Design review: a minibinder against a Prevotellaceae DUF3887 protein

The target is a DUF3887 domain-containing protein from Prevotellaceae, and the sequence used here may be one domain of it. The site consists mainly of strands and their neighboring loops, including the stretch at the end of the chain.

Target sequence: MHMLNTLAIGACVAFATMTAFSSCGDSHTAKSYAKEFMEGQMARADVDYITWSPLDSTKHLTDSALQVMRATAKKTRLVKPGTTYQAPTAKLNFISLRYAIDKDTLMATFYLDDKLTGIVGVKANPVVKP

Starting binder, 63 residues: DELDLYKFFDVDSPSEIKRVFKKVVEKAKRIELKTGKKVPWAWIKIRFRATGEIQFVLMDLRQ

Predicted structure:
Amino acid sequence: MHMLNTLAIGACVAFATMTAFSSCGDSHTAKSYAKEFMEGQMARADVDYITWSPLDSTKHLTDSALQVMRATAKKTRLVKPGTTYQAPTAKLNFISLRYAIDKDTLMATFYLDDKLTGIVGVKANPVVKP
Amino acid sequence: DELDLYKFFDVDSPSEIKRVFKKVVEKAKRIELKTGKKVPWAWIKIRFRATGEIQFVLMDLRQ
């Protein structure tokens, strides 16, 4: 009677812990690629990484919209002229970052392929006052 | 003791964005009154129903 209750409680805790860890792993992977891209392809140095959004996904970003995003990033010098990107997939993951360089507070959104193997696009987001 | 606010809105047109911003400001004020915690930033995700396009905006509420 006593031993069966203890085993059941232990098993439930272990299962819940493994599930939560997997979710954190994907977010951590996305942040790592975004930081690497920020410092490499965007040539940002001395970045204060302040806050990340939750990791999310979309199937609604078209190839033409992604081409516009990449062209805009180049035109506005958000990225280096020779920036290379991971090939897109039908489902894209995305994560947003509030960061600072010197006194400027900025926001960017990074898009990743389905398997989280690289950055497919980046855009600067508006920062507004009410 | 601070909280970031995250809000998601579905809209039909850009004309609704001003109303969306007003709702976010009101929500932030209610959270501050209810919890005593400041809300210095709001992360606003806006999806346009017709196209599925998503726009992210960061609102500076520190004032």

Every structure and binding effect described here is computed, and none is measured. Each step makes substitutions in the baseline, meaning the best design so far, and is compared with it.

Step 1. Gln55Arg changes a residue on the binder's third strand that only grazes target Pro126. Swapping in arginine is predicted to leave an equally good binder. Arg55 finds no lasting partner on the target, which suggests that this side chain contributes little to the interface. The baseline keeps Gln55.

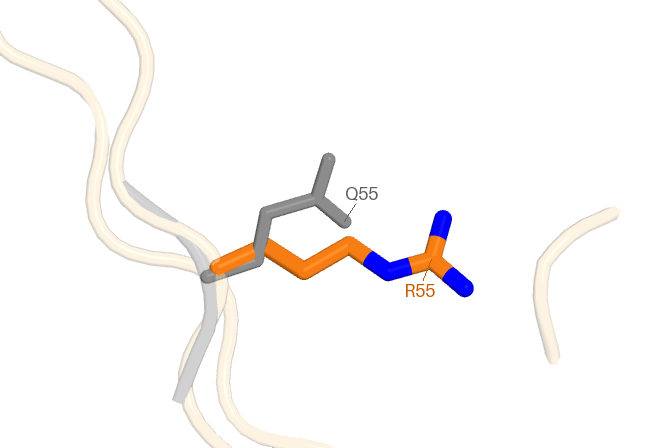
Gln55Arg, with the old binder laid onto the new pose, the old side chain gray and the new one orange; target residues, blue in the close-ups, are too distant to be drawn here. Throughout, dashed lines are the polar contacts of just the one model drawn; the text goes by what most predictions agree on, which may be fewer bonds.

Step 2. Phe56Asn replaces the next residue along, whose ring lies against target Phe94, Met107, Thr109 and Asn125. The computed reading is a large gain in affinity. Asn56 gives up that packing and makes a backbone hydrogen bond to target Asn125. A smaller, polar residue may let the binder's strand settle closer to the target's terminal stretch, which could be worth more than the ring's contacts. Asn56 joins the baseline.

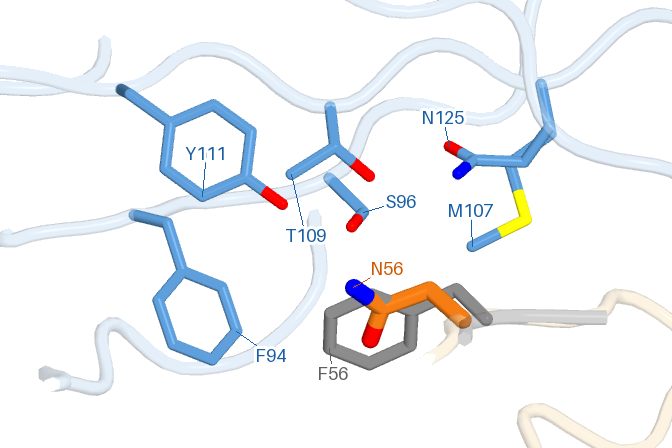
Phe56Asn with target Phe94, Ser96, Met107, Thr109, Tyr111 and Asn125.

Step 3. Trp41Leu alters the binder's second strand, where the indole rests on target Arg98 and Thr105. Under this substitution, predicted binding is much worse. The variant cannot be placed reliably on the target, so it has no new contacts to interpret. Leucine is hydrophobic but lacks the broad, flat face that probably suits an arginine side chain. Trp41 stays.

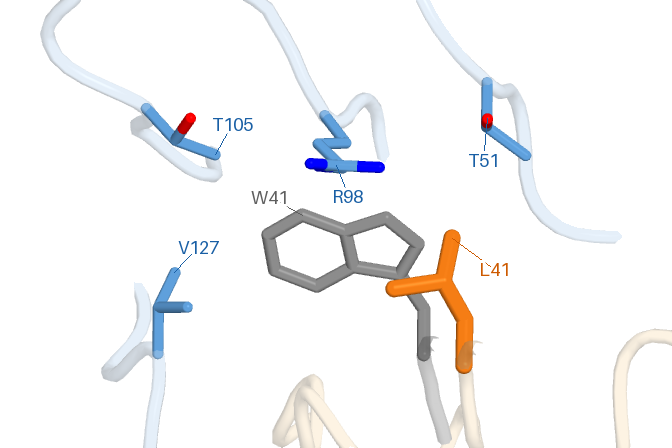
Trp41Leu with target Thr51, Arg98, Thr105 and Val127.

Step 4. Trp41Thr puts a small, polar residue in place of the same indole over target Arg98 and Thr105. The variant is expected to be far less able to bind. Again no trustworthy pose emerges. Threonine is generally comfortable in a strand, so the likelier problem is the loss of the large aromatic surface. The baseline is unchanged.

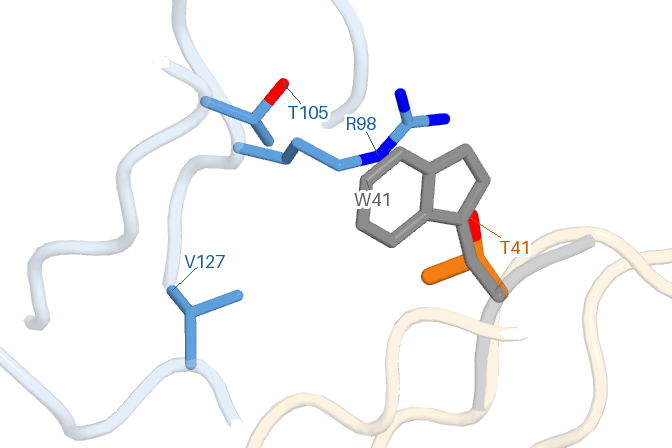
Trp41Thr, with the variant laid onto the earlier design's pose, beside target Arg98, Thr105 and Val127.

Step 5. Leu61Glu adds a negative charge to the binder's closing loop, where the leucine touches target Pro130. The computed call on binding is strongly unfavorable. The pose shifts, and Glu61 packs against target Arg98 and forms a salt bridge with it. Binder Asp4 and Trp41 both lose their hold on that arginine, and binder Val25 leaves target Pro130. A few contacts appear elsewhere, including binder Phe8 on target Phe94, but the new ion pair seems to come at the expense of a better arrangement. Leu61 is retained.

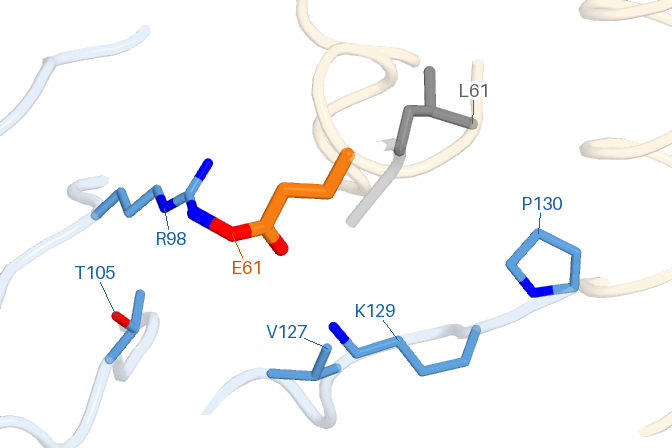
Leu61Glu with target Arg98, Thr105, Val127, Lys129 and Pro130.

Step 6. Tyr6Phe removes a hydroxyl from the binder's first strand, where the tyrosine in the current baseline contacts target Pro54. Swapping in phenylalanine is predicted to give a stronger binder. Phe6 covers target Ser53 as well as Pro54, and binder Trp43 gains contact with target Trp52. Aromatic rings stack well on proline, and without a hydroxyl to accommodate, this one may sit more snugly. Phe6 is carried forward.

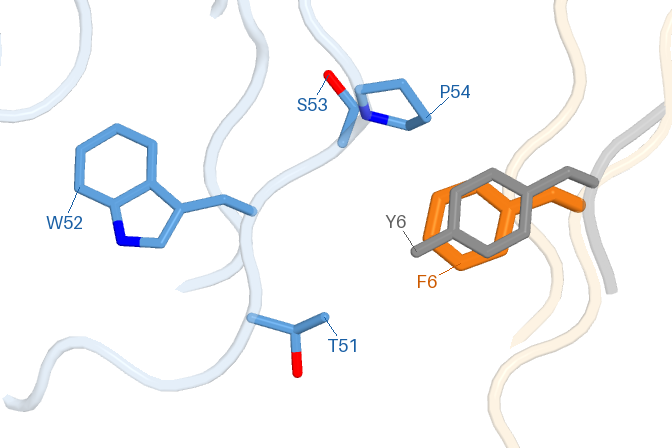
Tyr6Phe with target Thr51, Trp52, Ser53 and Pro54.

Step 7. Trp41Tyr exchanges the indole on target Arg98 and Thr105 for a smaller aromatic ring. The modelled result is a probable loss in affinity. Tyr41 keeps both contacts and adds a hydrogen bond to target Thr105. It preserves a pose where leucine and threonine do not, consistent with a need for an aromatic face, but the extra bond apparently cannot replace the area of tryptophan. The baseline keeps Trp41.

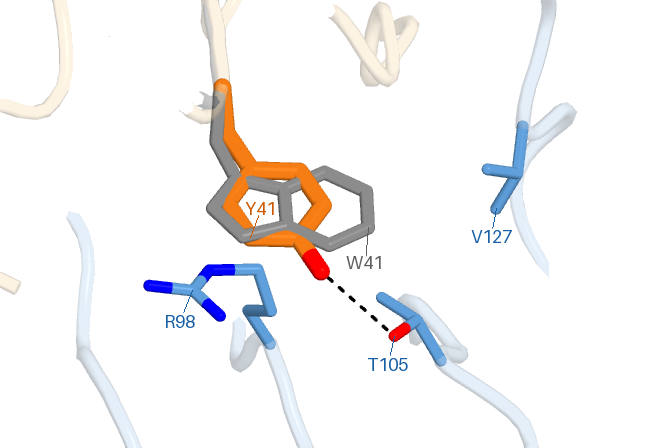
Trp41Tyr with target Arg98, Thr105 and Val127.

Step 8. Lys27Glu and Trp43Phe arrive together. Lys27, on the binder's helix, has no persistent target contact, while Trp43, on the second strand, spans target Thr51, Trp52, Ser53, Ser96, Leu97, Arg98 and Met107. Under the pair, predicted binding is better. Glu27 also stays clear of the target, and Phe43 keeps every partner except Trp52. Binder Phe6 now reaches that tryptophan and binder Asp4 packs on and hydrogen-bonds to target Thr51, while binder Leu61 eases off target Pro130. The smaller ring may let its neighbors close in, but the charge reversal could also matter, so neither substitution earns the credit alone. Both enter the baseline.

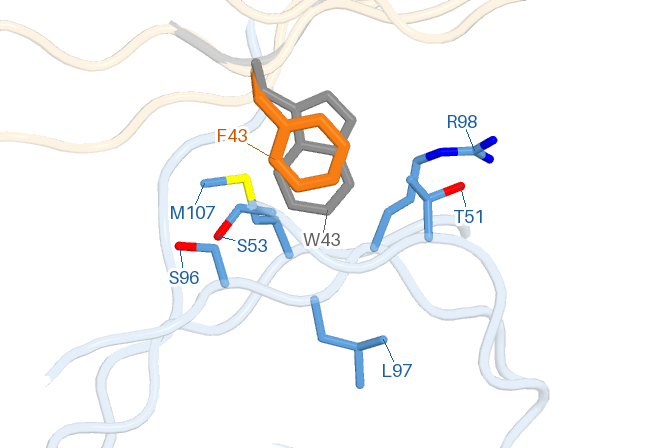
Trp43Phe, with the old binder laid onto the new pose, beside target Thr51, Ser53, Ser96, Leu97, Arg98 and Met107.

Step 9. Phe6Asn replaces the ring that now lies across target Trp52, Ser53 and Pro54. This variant is predicted to be much less able to bind. Asn6 reaches only the proline. A short polar amide probably leaves too much of this patch uncovered, so the kind of substitution that helps at binder position 56 does not transfer here. Phe6 stays.

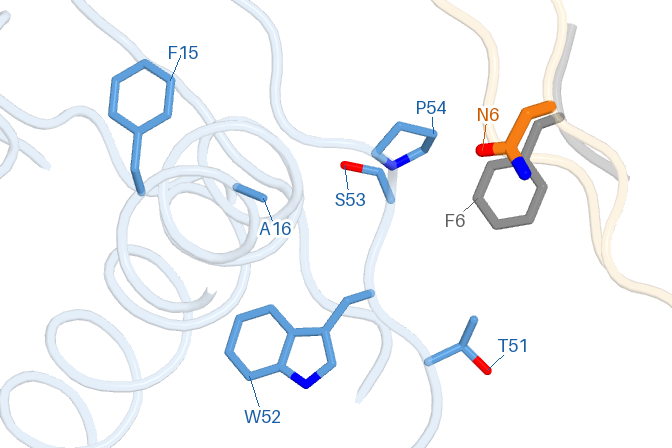
Phe6Asn with target Phe15, Ala16, Thr51, Trp52, Ser53 and Pro54.

Step 10. Leu61Ile reshapes a binder loop residue that by now just brushes target Pro130. The computed call on binding is neutral. Ile61 makes no steady contact, so this marginal packing appears dispensable. That also suggests the glutamate in step 5 does its harm by rearranging the interface, more than by removing leucine. The baseline keeps Leu61.

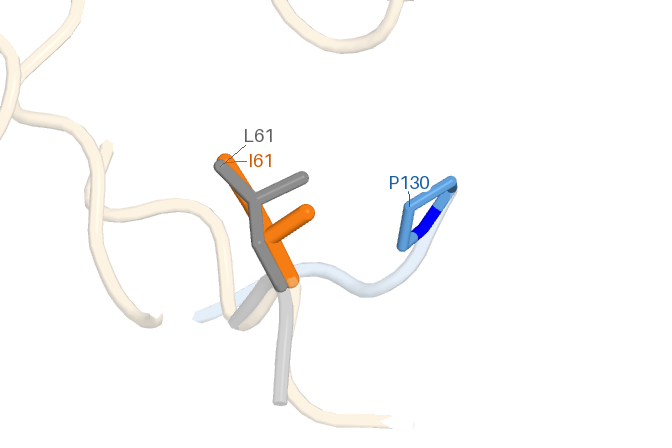
Leu61Ile with target Pro130.

Step 11. Phe43His and Leu58Ile change two binder strands at once. Phe43 contacts target Thr51, Ser53, Ser96, Leu97, Arg98 and Met107. Leu58 lies against target Arg98, Met107 and Val127, and its backbone hydrogen-bonds to that of target Pro126 and Val128. Swapping in both is predicted to leave a far weaker binder. Ile58 preserves all of leucine's contacts, whereas His43 keeps only Met107, and binder Asp60 no longer packs on target Lys129. The more polar histidine is the natural suspect, although the two effects are not separated. Neither substitution is kept.

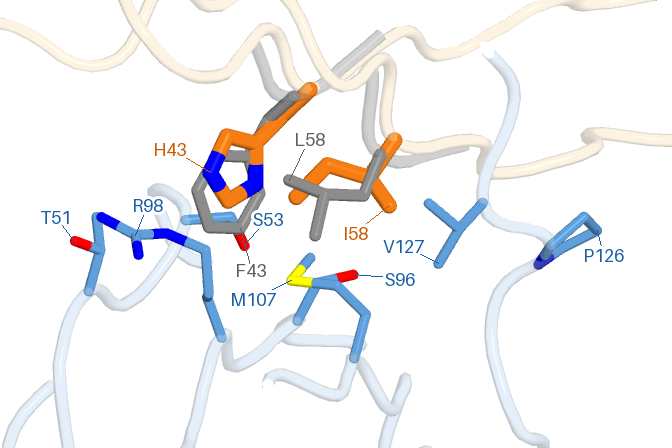
Phe43His and Leu58Ile with target Thr51, Ser53, Ser96, Arg98, Met107, Pro126 and Val127.

Step 12. Leu58Ala shortens the binder side chain that meets target Arg98, Met107 and Val127. The prediction is a probable drop in affinity. Ala58 retains the backbone pairing and still touches Met107 and Val127, but falls short of Arg98. Binder Trp41 picks up target Val127, while binder Asn56 loses its bond to target Asn125 and binder Met59 comes off target Pro130. Leucine's bulk seems to fill this space and steady the strand on either side. Leu58 remains.

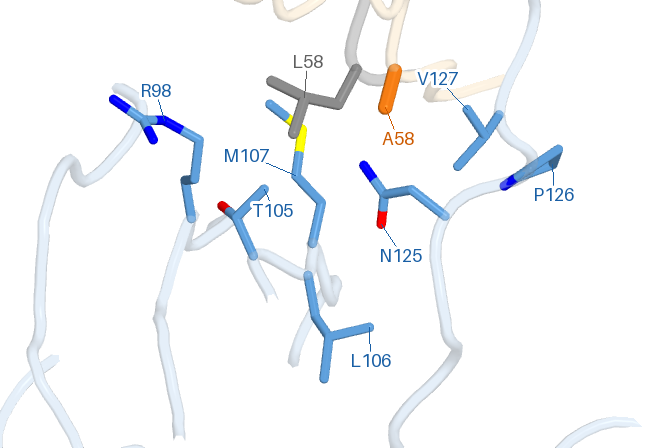
Leu58Ala with target Arg98, Thr105, Leu106, Met107, Asn125, Pro126 and Val127.

Step 13. Phe6Trp enlarges the binder ring on target Trp52, Ser53 and Pro54. Under this substitution, modelled binding is worse. Trp6 trades target Trp52 for Thr51, binder Asp4 stops packing on that threonine, and binder Phe43 loses target Ser53 and Ser96. The indole probably crowds its neighbors. With tyrosine and asparagine also falling short, the patch appears to suit a nonpolar ring of modest size. The baseline keeps Phe6.

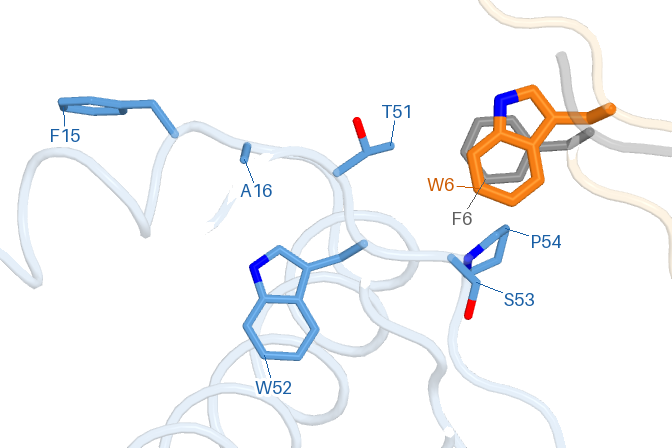
Phe6Trp with target Phe15, Ala16, Thr51, Trp52, Ser53 and Pro54.

Step 14. Leu3Val and Asp4His alter the binder's opening loop. Leu3 has no regular target partner, while Asp4 packs on and hydrogen-bonds to target Thr51 and forms a salt bridge with target Arg98. The variant is expected to be far less able to bind. Val3 makes no steady contact either, and His4 keeps both interactions with Thr51 but loses the salt bridge. The missing negative charge is the likeliest cause, though the valine may contribute. Both substitutions are dropped.

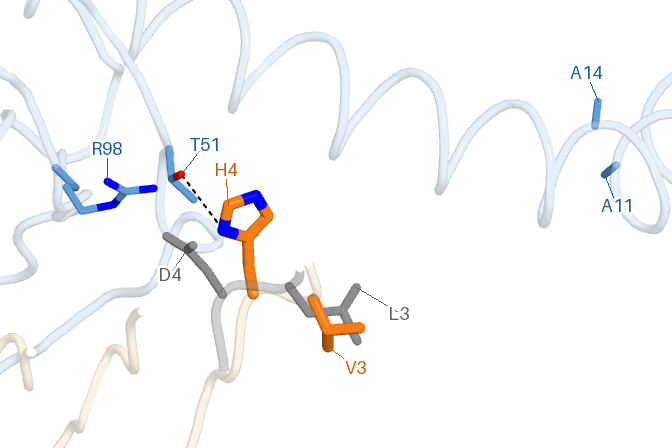
Leu3Val and Asp4His with target Ala11, Ala14, Thr51 and Arg98.

Step 15. Asn56Trp and Leu61Asn replace the binder residue that makes a backbone hydrogen bond to target Asn125 and the one that skims target Pro130. The computed call on binding is strongly unfavorable. Trp56 keeps the bond and adds packing on target Ser53, Ser96 and Met107, while Asn61 remains marginal. The pose shifts, however, pulling binder Asp4 out of its packing on target Thr51 and binder Phe6 off target Trp52 and Ser53. The indole may act as a wedge, but its effect is not isolated. The baseline is unchanged.

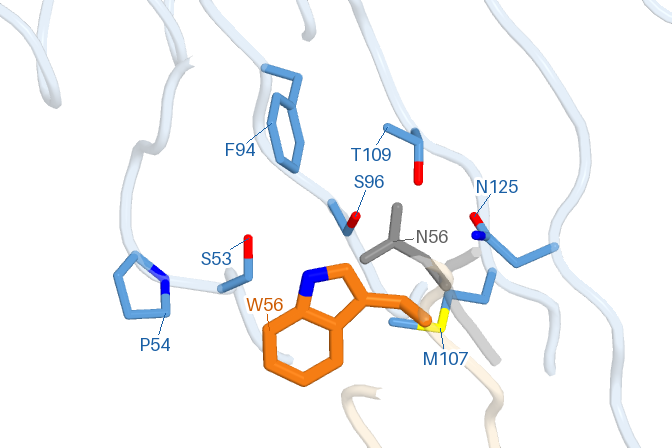
Asn56Trp with target Ser53, Pro54, Phe94, Ser96, Met107, Thr109 and Asn125.

Step 16. Leu3Ile and Asn56Phe change a binder loop residue with no steady target contact and restore the original ring in place of the asparagine bonded to target Asn125. Swapping in the pair is predicted to give a much weaker binder. Ile3 stays out of the interface. Phe56 packs on target Phe94, Ser96 and Met107, but the bond to Asn125 disappears, and binder Asp4 and Phe6 lose the same packing as in step 15. Although Ile3 is not tested alone, this agrees with step 2, which isolates position 56 and suggests that bulk there hinders the overall fit. Neither substitution is carried forward.

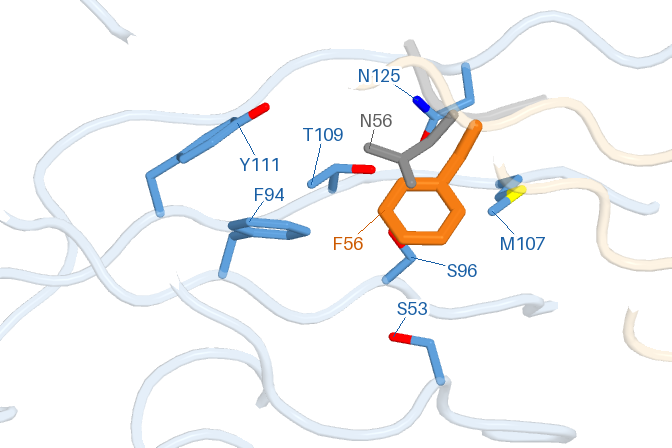
Asn56Phe with target Ser53, Phe94, Ser96, Met107, Thr109, Tyr111 and Asn125.

Step 17. Phe21Tyr adds a hydroxyl to a ring on the binder's helix that rests on target Val128. The prediction is no real difference in affinity. Tyr21 makes the same contact, and its hydroxyl appears neither to find a partner nor to get in the way. The baseline keeps Phe21.

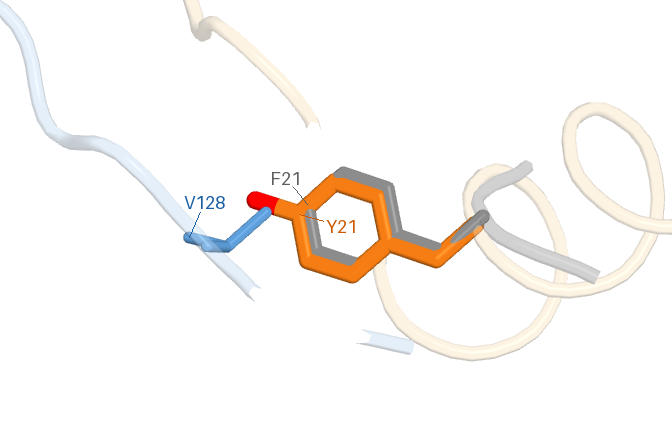
Phe21Tyr with target Val128.

The best design overall is the baseline reached at step 8, carrying Tyr6Phe, Lys27Glu, Trp43Phe and Phe56Asn. It is predicted to bind far better than the start, and its modelled interface is a confident one.

Final binder: DELDLFKFFDVDSPSEIKRVFKKVVEEAKRIELKTGKKVPWAFIKIRFRATGEIQNVLMDLRQ

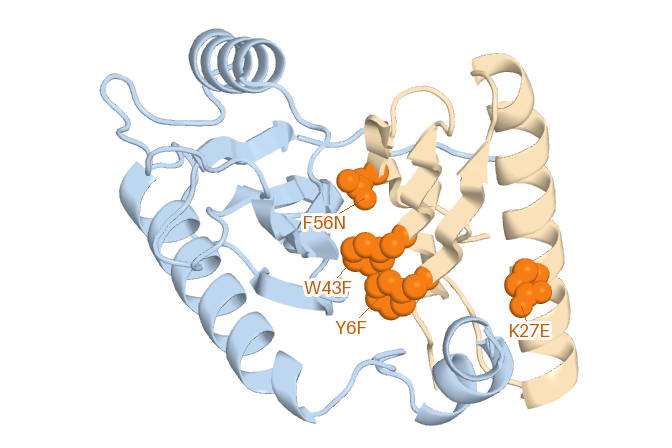
The whole final complex, with the target pale blue, the binder pale orange and the side chains that differ from the start as orange spheres.

The predictions favor a binder whose third strand pairs with the target's terminal stretch, through backbone hydrogen bonds from binder Asn56 to target Asn125, Leu58 to Pro126 and Val128, and Asp60 to Val128. Along that strand they favor small, polar asparagine at position 56 and a substantial aliphatic side chain at 58. Target Arg98 appears to be the hub, best met by tryptophan at binder position 41, leucine at 58 and, on less direct evidence, a negative charge at 4. Phenylalanine suits binder position 6, over target Trp52 to Pro54, and probably position 43, between target Thr51 and Met107.

The computed results argue against large aromatics at binder position 56, smaller residues at 41, alanine at 58, a polar or oversized residue at 6, probably histidine at 4 or 43, and a glutamate at 61 that competes for target Arg98. Arginine at 55, tyrosine at 21 and isoleucine at 61 are tolerated without predicted gain. At this site, an added contact seems worthwhile only when it leaves the surrounding ones in place.